Substitutions in a minibinder against MTH_862

The target was the uncharacterized protein MTH_862 from Methanothermobacter thermautotrophicus.

Target sequence: MEKLKEFRGIKEHLGVFREAVKDAERIGFAGVPGVCTPFAQLFAYAVRDKDNIFIPNTDFSKARKLEVTEYGVELGEISPGNVDVLVLLGGLSMPGIGSDIEDVKKLVEDALEEGGELMGLCYMDMFARAGWYELLDFDCVINADIDGYVLRG

Starting binder sequence: QSPWEKFIDLLDKYRSIEDDEDGTVTITLREGENILEQTVYADGTPDKPEDEQKAKFEGYNVRLVIKLVDTIPFIKFYADNQ

A model of the two together, with the target as the first chain:
């Protein structure tokens, strides 16, 4: 994998994603419920003109619509259907909490349309650390570092 | 403007993100001692009924609330300009 762009801050992060999926019509976000759900909500909002679903872990049959409401993005009805872009959220690669790579490969086969794109969306190089670049055929990975500051008194 | 557009603006200006390997994520907005903070747990079982945090940012009374759909936690953000 070769670094294509750098970005800083949440607005640029969302903008890079929006550009990366600009031609897609239906996007699936697969992630760990709780850990990944806020990111799925934020990124689905950024591309709210598209048909977005959230896939809990690798359970495609339980995919739910990510619907824009007056107060944000909410989980809607069950809606398992093939996607132009499948976005794997970094929490899937977390030991003990995420999913087995074989289940992820099966999700890719079942959910991603022929000719569709497999994307990663993660922080702190999670997919690289888990060795998933060698195990999955990612077309694109958007990775961010987490900036923060902790003071203790 | 939609509450989520305001949420994104506030995240861009005031966010403090903590990475946690125990399966939680914490969303923090901080302006000095003014803090809005919510933690989302991976196990799907909330410690408390519908947690809520409140603060005032840029003249808005804001709330960050955790909700569940079939044990899947997600967040809602409210902003009132008072």
């Amino acid at each position: 994998m070769e670094k294509l762009k750098e970005f800083r801050g949440i607005k640029e992060h969302l903008g890079v994603f929006r550009e990366a999926v600009k031609d897609a019509e239906r996007i699936g976000f697969a992630g760990v419920p709780g850990v990944c759900t806020p990111f799925a909500q934020l990124f689905a909002y950024a591309v709210r003109d598209k048909d977005n679903i959230f896939i809990p872990n690798t359970d495609f049959s339980k995919a739910r619509k990510l619907e824009v409401t007056e107060y944000g993005v909410e989980l809607g009805e069950i809606s398992p259907g093939n996607v132009d872009v499948l976005v794997l959220l970094g929490g899937l690669s977390m030991p003990g909490i995420g999913s087995d790579i074989e289940d992820v490969k099966k999700l890719v086969e079942d959910a991603l349309e022929e000719g569709g794109e497999l994307m990663g969306l993660c922080y702190m190089d999670m997919f690289a650390r888990a060795g998933w670049y060698e195990l999955l055929d990612f077309d694109c990975v958007i990775n961010a570092d987490i900036d923060g500051y902790v003071l203790r008194g | 403007q939609s509450p989520w557009e305001k949420f994104i603006d506030l995240l861009d200006k005031y966010r403090s993100i903590e990475d946690d390997e125990d399966g939680t994520v914490t969303i923090t907005l901080r302006e000095g001692e003014n803090i809005l903070e919510q933690t989302v747990y991976a196990d799907g079982t909330p410690d408390k009924p519908e947690d809520e945090q409140k603060a005032k940012f840029e003249g808005y009374n804001v709330r960050l609330v955790i909700k569940l759909v079939d044990t899947i936690p997600f967040i809602k953000f409210y902003a009132d300009n008072q």

All structures and binding outcomes described here were predicted by computation rather than measured.

The first variant changed binder Val40, a strand residue resting against target Gly34, to Gln. Binding was expected to fall sharply relative to the template, meaning the best design so far, here the starting binder. No reliable bound arrangement emerged, possibly because a longer, polar side chain was hard to bury against the target backbone. Val40 was retained.

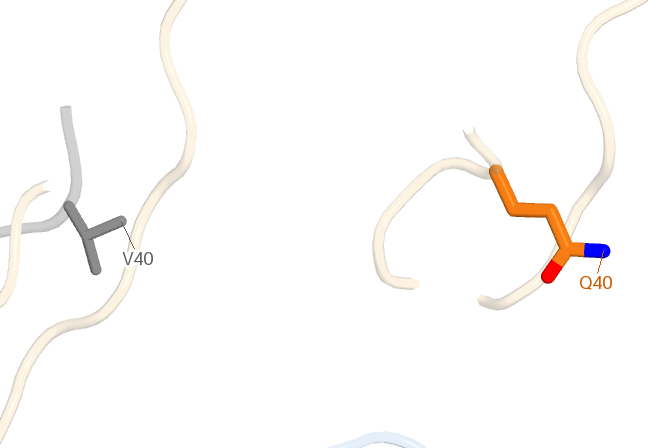
Val40 to Gln, with the old binder laid onto the new pose; close-ups show the old side chain in gray, the new one in orange and any target residues in blue. These views use one predicted model apiece and draw its polar contacts as dashes; some don't hold up in repeat predictions, and the text doesn't count them.

Binder Glu21, a loop residue with no steady target contact, was changed to Asp. The binder was predicted to hold the target about as before, and the template stood. Asp21 likewise found no lasting partner, suggesting that the length of this acidic side chain mattered little.

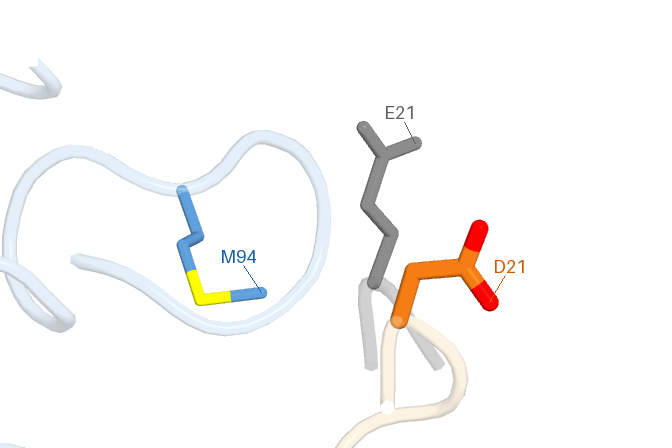
Glu21 to Asp, with target Met94.

Binder Phe77, in the sixth strand and just grazing target Tyr71, was changed to Trp. The prediction was a severely impaired binder, and the substitution was dropped. The complex could not be modelled with confidence. The larger ring may have disturbed the strand, although the faint original contact did not explain so large an effect.

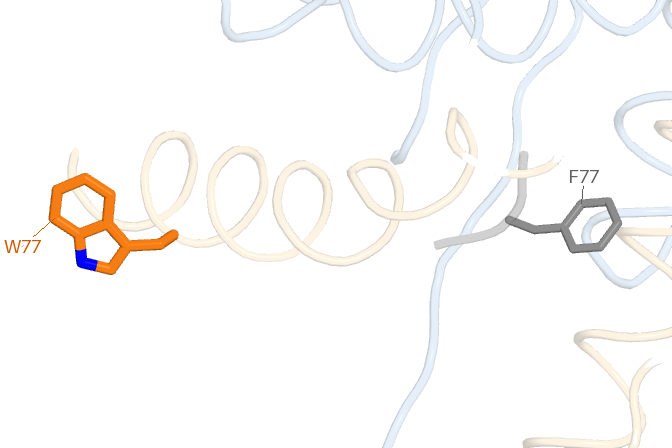
Phe77 to Trp, with the old binder laid onto the new pose.

The next variant combined binder Phe7 to Val with Val40 to Tyr. Phe7, in the first helix, had touched target Leu42, and Val40 had touched target Gly34. As a result of the pair, predicted affinity decreased, and neither was kept. Tyr40 still met Gly34, but Val7 had no steady contact, and binder Trp4 lost target Gln41 and Leu42. Thinner helix packing or crowding by tyrosine could have been responsible.

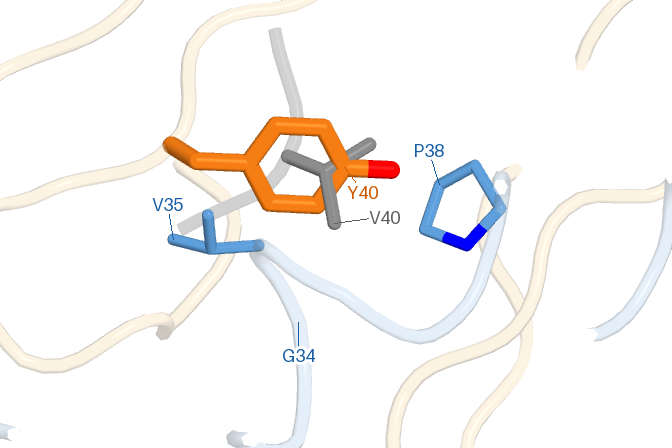
Val40 to Tyr, with target Gly34, Val35 and Pro38.

Binder Gly23 to Met was paired with Val69 to Gln, both in strands. Gly23 had brushed target Val35, Met94 and Ile97, while Val69 lay against target Arg64 and Leu75. The substitutions greatly compromised predicted affinity and were discarded. No dependable pose remained to show whether bulk at position 23, polarity at position 69 or both were at fault.

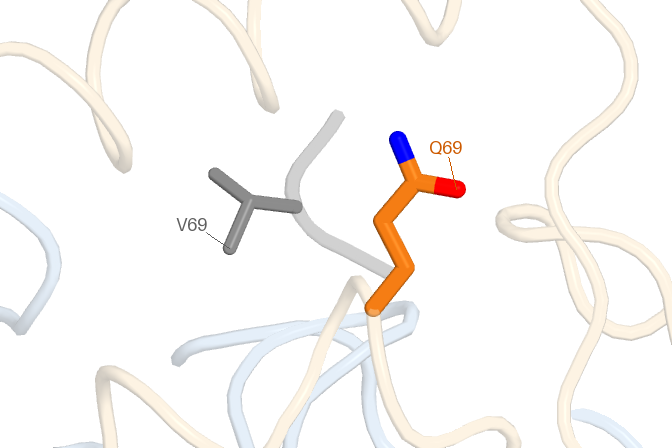
Val69 to Gln, with the old binder laid onto the new pose.

Binder Trp4 to Leu came with Pro73 to Leu. Trp4, in the first helix, had nestled among target Gln41, Leu42, Tyr45 and Gly72 and hydrogen-bonded to the Tyr71 backbone. Pro73, in the sixth strand, had touched target Pro33 and Gly34, its backbone hydrogen-bonding to Thr37. Together the changes sharply decreased computed affinity, leaving the template in place. The binder could not be placed reliably, perhaps because leucine reproduced neither the broad indole nor the rigid proline.

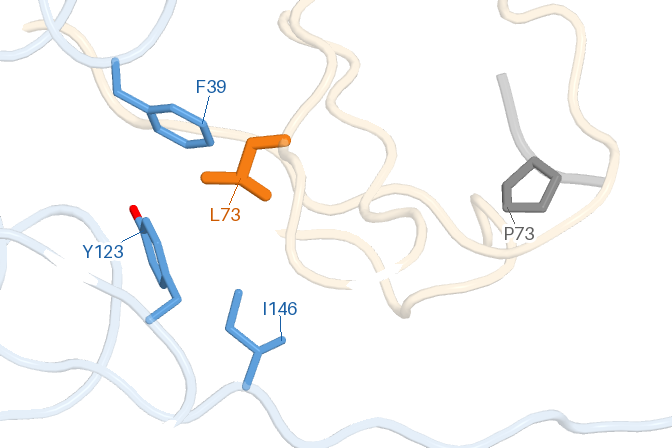
Pro73 to Leu, with the old binder laid onto the new pose and target Phe39, Tyr123 and Ile146 drawn.

Binder Asp19, in the first strand and without a steady target partner, was changed to Pro. Binding was expected to increase, and this variant became the template. Pro19 settled against target Phe39, Tyr123 and Met126, and binder Ile17 also reached Phe39. A compact nonpolar ring probably suited this hydrophobic patch better than a carboxylate, which is costly to remove from water.

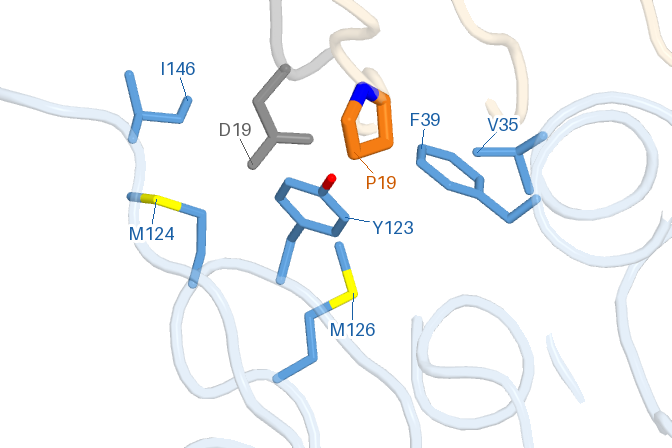
Asp19 to Pro, with target Val35, Phe39, Tyr123, Met124, Met126 and Ile146.

Binder Trp4, now contacting target Gln41, Leu42, Tyr45, Tyr71 and Gly72, was changed to Phe. The binder was predicted to bind far more loosely, so Trp4 stayed. Phe4 kept Tyr45, Tyr71 and Gly72 and made a backbone hydrogen bond with target Glu70, but lost Gln41, Leu42 and the hydrogen bond to Tyr71. The smaller ring apparently could not span the site.

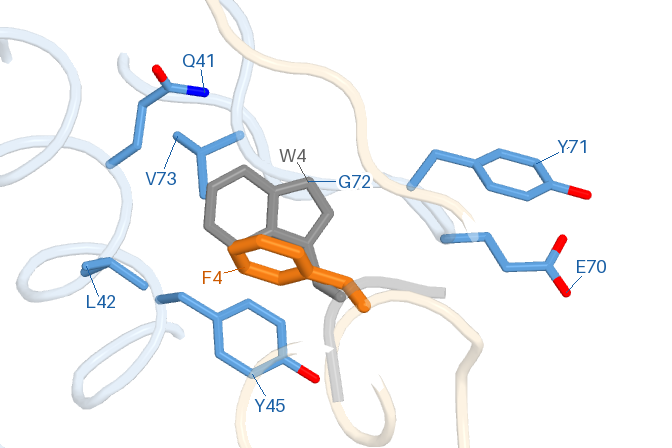
Trp4 to Phe, with target Gln41, Leu42, Tyr45 and Glu70 through Val73.

Binder Val40 to Ile was combined with Thr71 to Ser. Val40 had rested on target Gly34, whereas Thr71 lay in a loop without steady contact. The prediction was an improved binder, and both substitutions entered the template. Ile40 kept Gly34, Ser71 remained free, and binder Phe74 gained target Thr37 and Leu66. A slightly larger aliphatic residue may have seated the binder better, but neither substitution was tested alone.

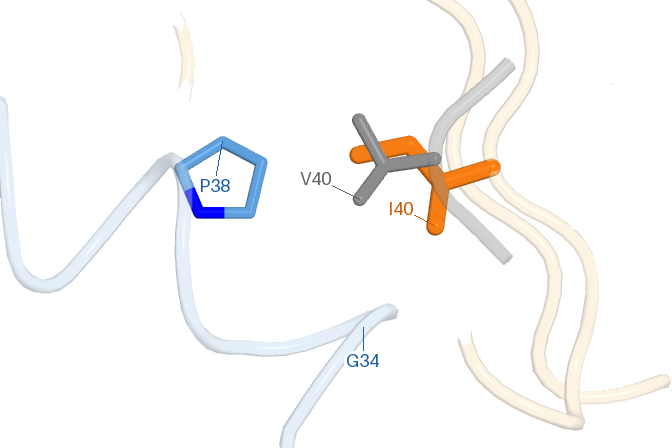
Val40 to Ile, with target Gly34 and Pro38.

Binder Asp20 to Arg accompanied Phe74 to Leu. Asp20, in the first strand, had skimmed target Met94 and Met124; Phe74, in the sixth, had contacted target Thr37, Gln41, Leu66, Val73, Glu74 and Leu75. As a result of the pair, predicted affinity increased, and both were carried forward. Arg20 remained peripheral, while Leu74 kept only Gln41 and Leu75. The contacts did not explain the gain or assign it to either substitution.

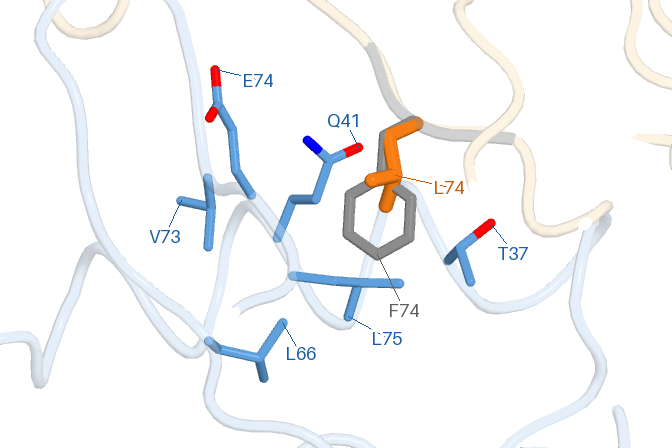
Phe74 to Leu, with target Thr37, Gln41, Leu66, Val73, Glu74 and Leu75.

Binder Pro19, then lying against target Phe39, Tyr123 and Ile146, was changed to Phe. The substitution severely compromised modelled affinity and was set aside. Phe19 touched the same residues, although binder Ser2, Pro3 and Trp4 lost contacts around target Glu70 and Tyr71. Proline's compactness or backbone restraint therefore seemed to matter beyond its nonpolar character.

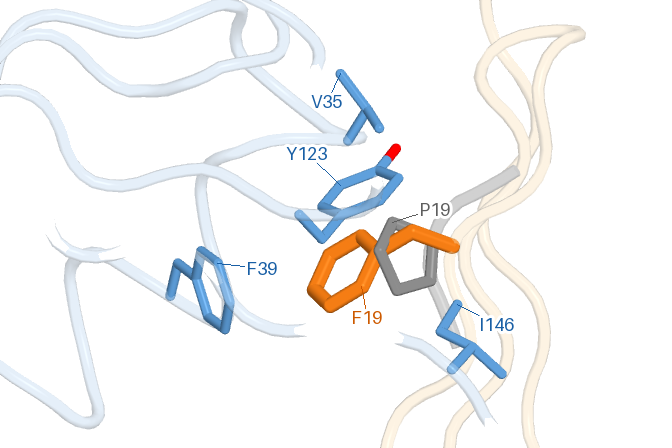
Pro19 to Phe, with target Val35, Phe39, Tyr123 and Ile146.

Binder Thr24, in the second strand and only glancing off target Val35, was changed to Val. The change decreased predicted affinity and was not kept. Val24 made no steady target contact. The lost hydroxyl may have served the binder's own structure, since the contacts offered no clear explanation.

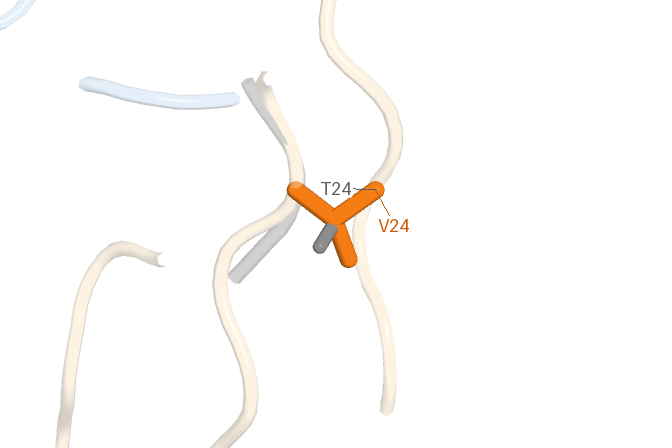
Thr24 to Val in the binder.

Binder Arg20, at the fringe of target Met94 and Met124, was changed to Tyr. Binding was expected to stay about level with the template, which kept Arg20. Tyr20 brushed the same methionines, suggesting that this position did not require a positive charge.

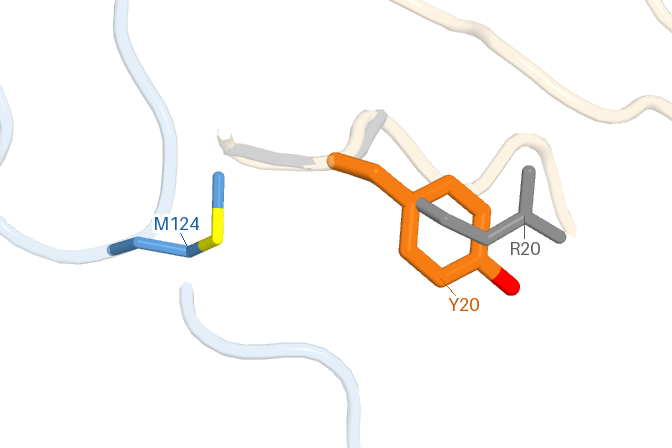
Arg20 to Tyr, with target Met124.

Binder Arg15, in the first strand and lightly touching target Arg8 and Gly9, was changed to Gly. The binder was predicted to bind more tightly and became the template. Gly15 had no steady contact, but binder Ile17 gained target Pro38, and Pro19 regained target Met126. Removing a long, positive side chain near Arg8 may have relieved repulsion and let the strand settle.

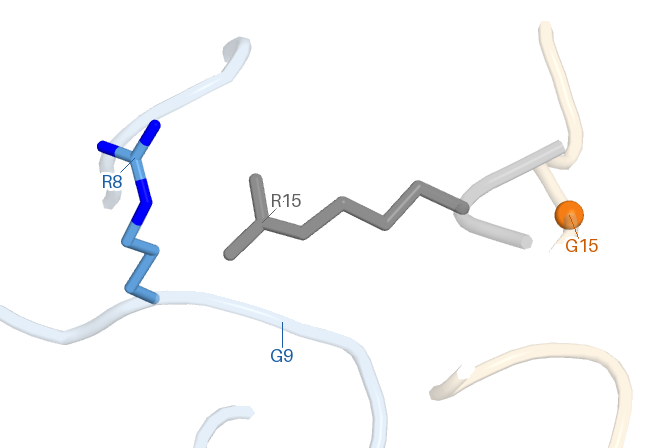
Arg15 to Gly, with target Arg8 and Gly9.

Binder Glu5, a helix residue that leaned on target Tyr45 and hydrogen-bonded to it, was changed to Met. The prediction was a roughly equivalent binder, and Glu5 remained. Met5 preserved the packing without the hydrogen bond, which therefore appeared dispensable.

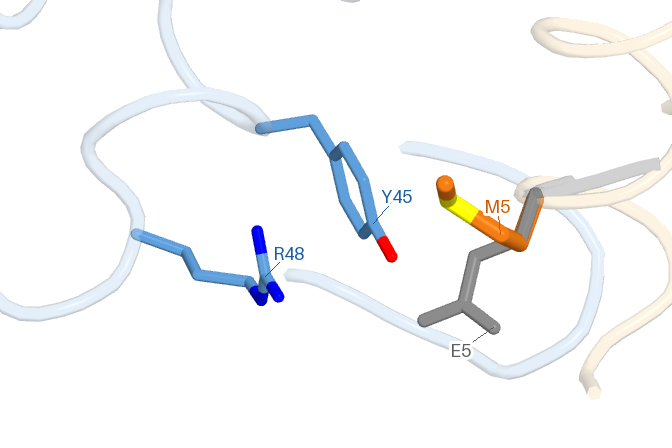
Glu5 to Met, with target Tyr45 and Arg48.

The best design in the series carried Arg15 to Gly, Asp19 to Pro, Asp20 to Arg, Val40 to Ile, Thr71 to Ser and Phe74 to Leu. It ranked far above the start in predicted binding, and its interface was modelled with confidence.

Final binder sequence: QSPWEKFIDLLDKYGSIEPREDGTVTITLREGENILEQTIYADGTPDKPEDEQKAKFEGYNVRLVIKLVDSIPLIKFYADNQ

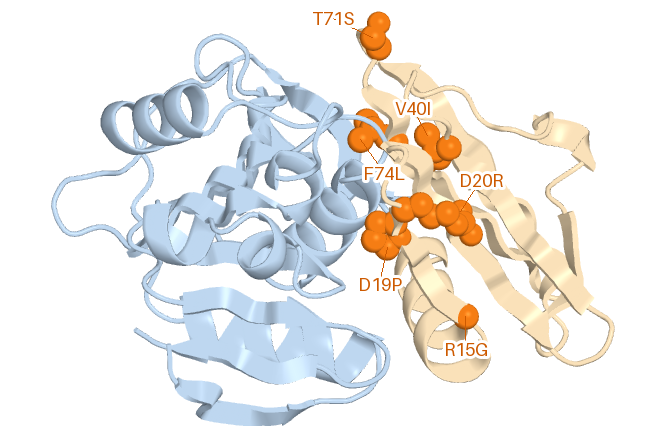
The whole final complex, with the target in pale blue, the binder in pale orange and side chains that differ from the start as orange spheres.

The predictions favored a binder helix with tryptophan at position 4, spanning target Gln41, Leu42, Tyr45 and Tyr71, supported by nonpolar Ile8 and Leu11 and by Asp9 and Asp12 beside target Lys11. Binder residues 72 to 75 supplied nonpolar packing around target Pro33, Pro38, Phe54 and Leu75, with backbone hydrogen bonds to Thr37 and Gln41. Binder Glu21, Asp70 and Lys76 formed salt bridges with target Arg129, Arg64 and Glu74, respectively, although most of these supporting contacts were not tested individually.

Elsewhere in the binder, the predictions favored proline at 19 against target Phe39 and Tyr123, glycine over arginine at 15, and a modest aliphatic residue at 40. They tolerated some variation at 5, 20 and 21. They disfavored Phe at 4 or 19, Val at 24, Gln at 40 and Trp at 77, while the substitutions at 7, 23, 69 and 73 were disfavored only as members of pairs.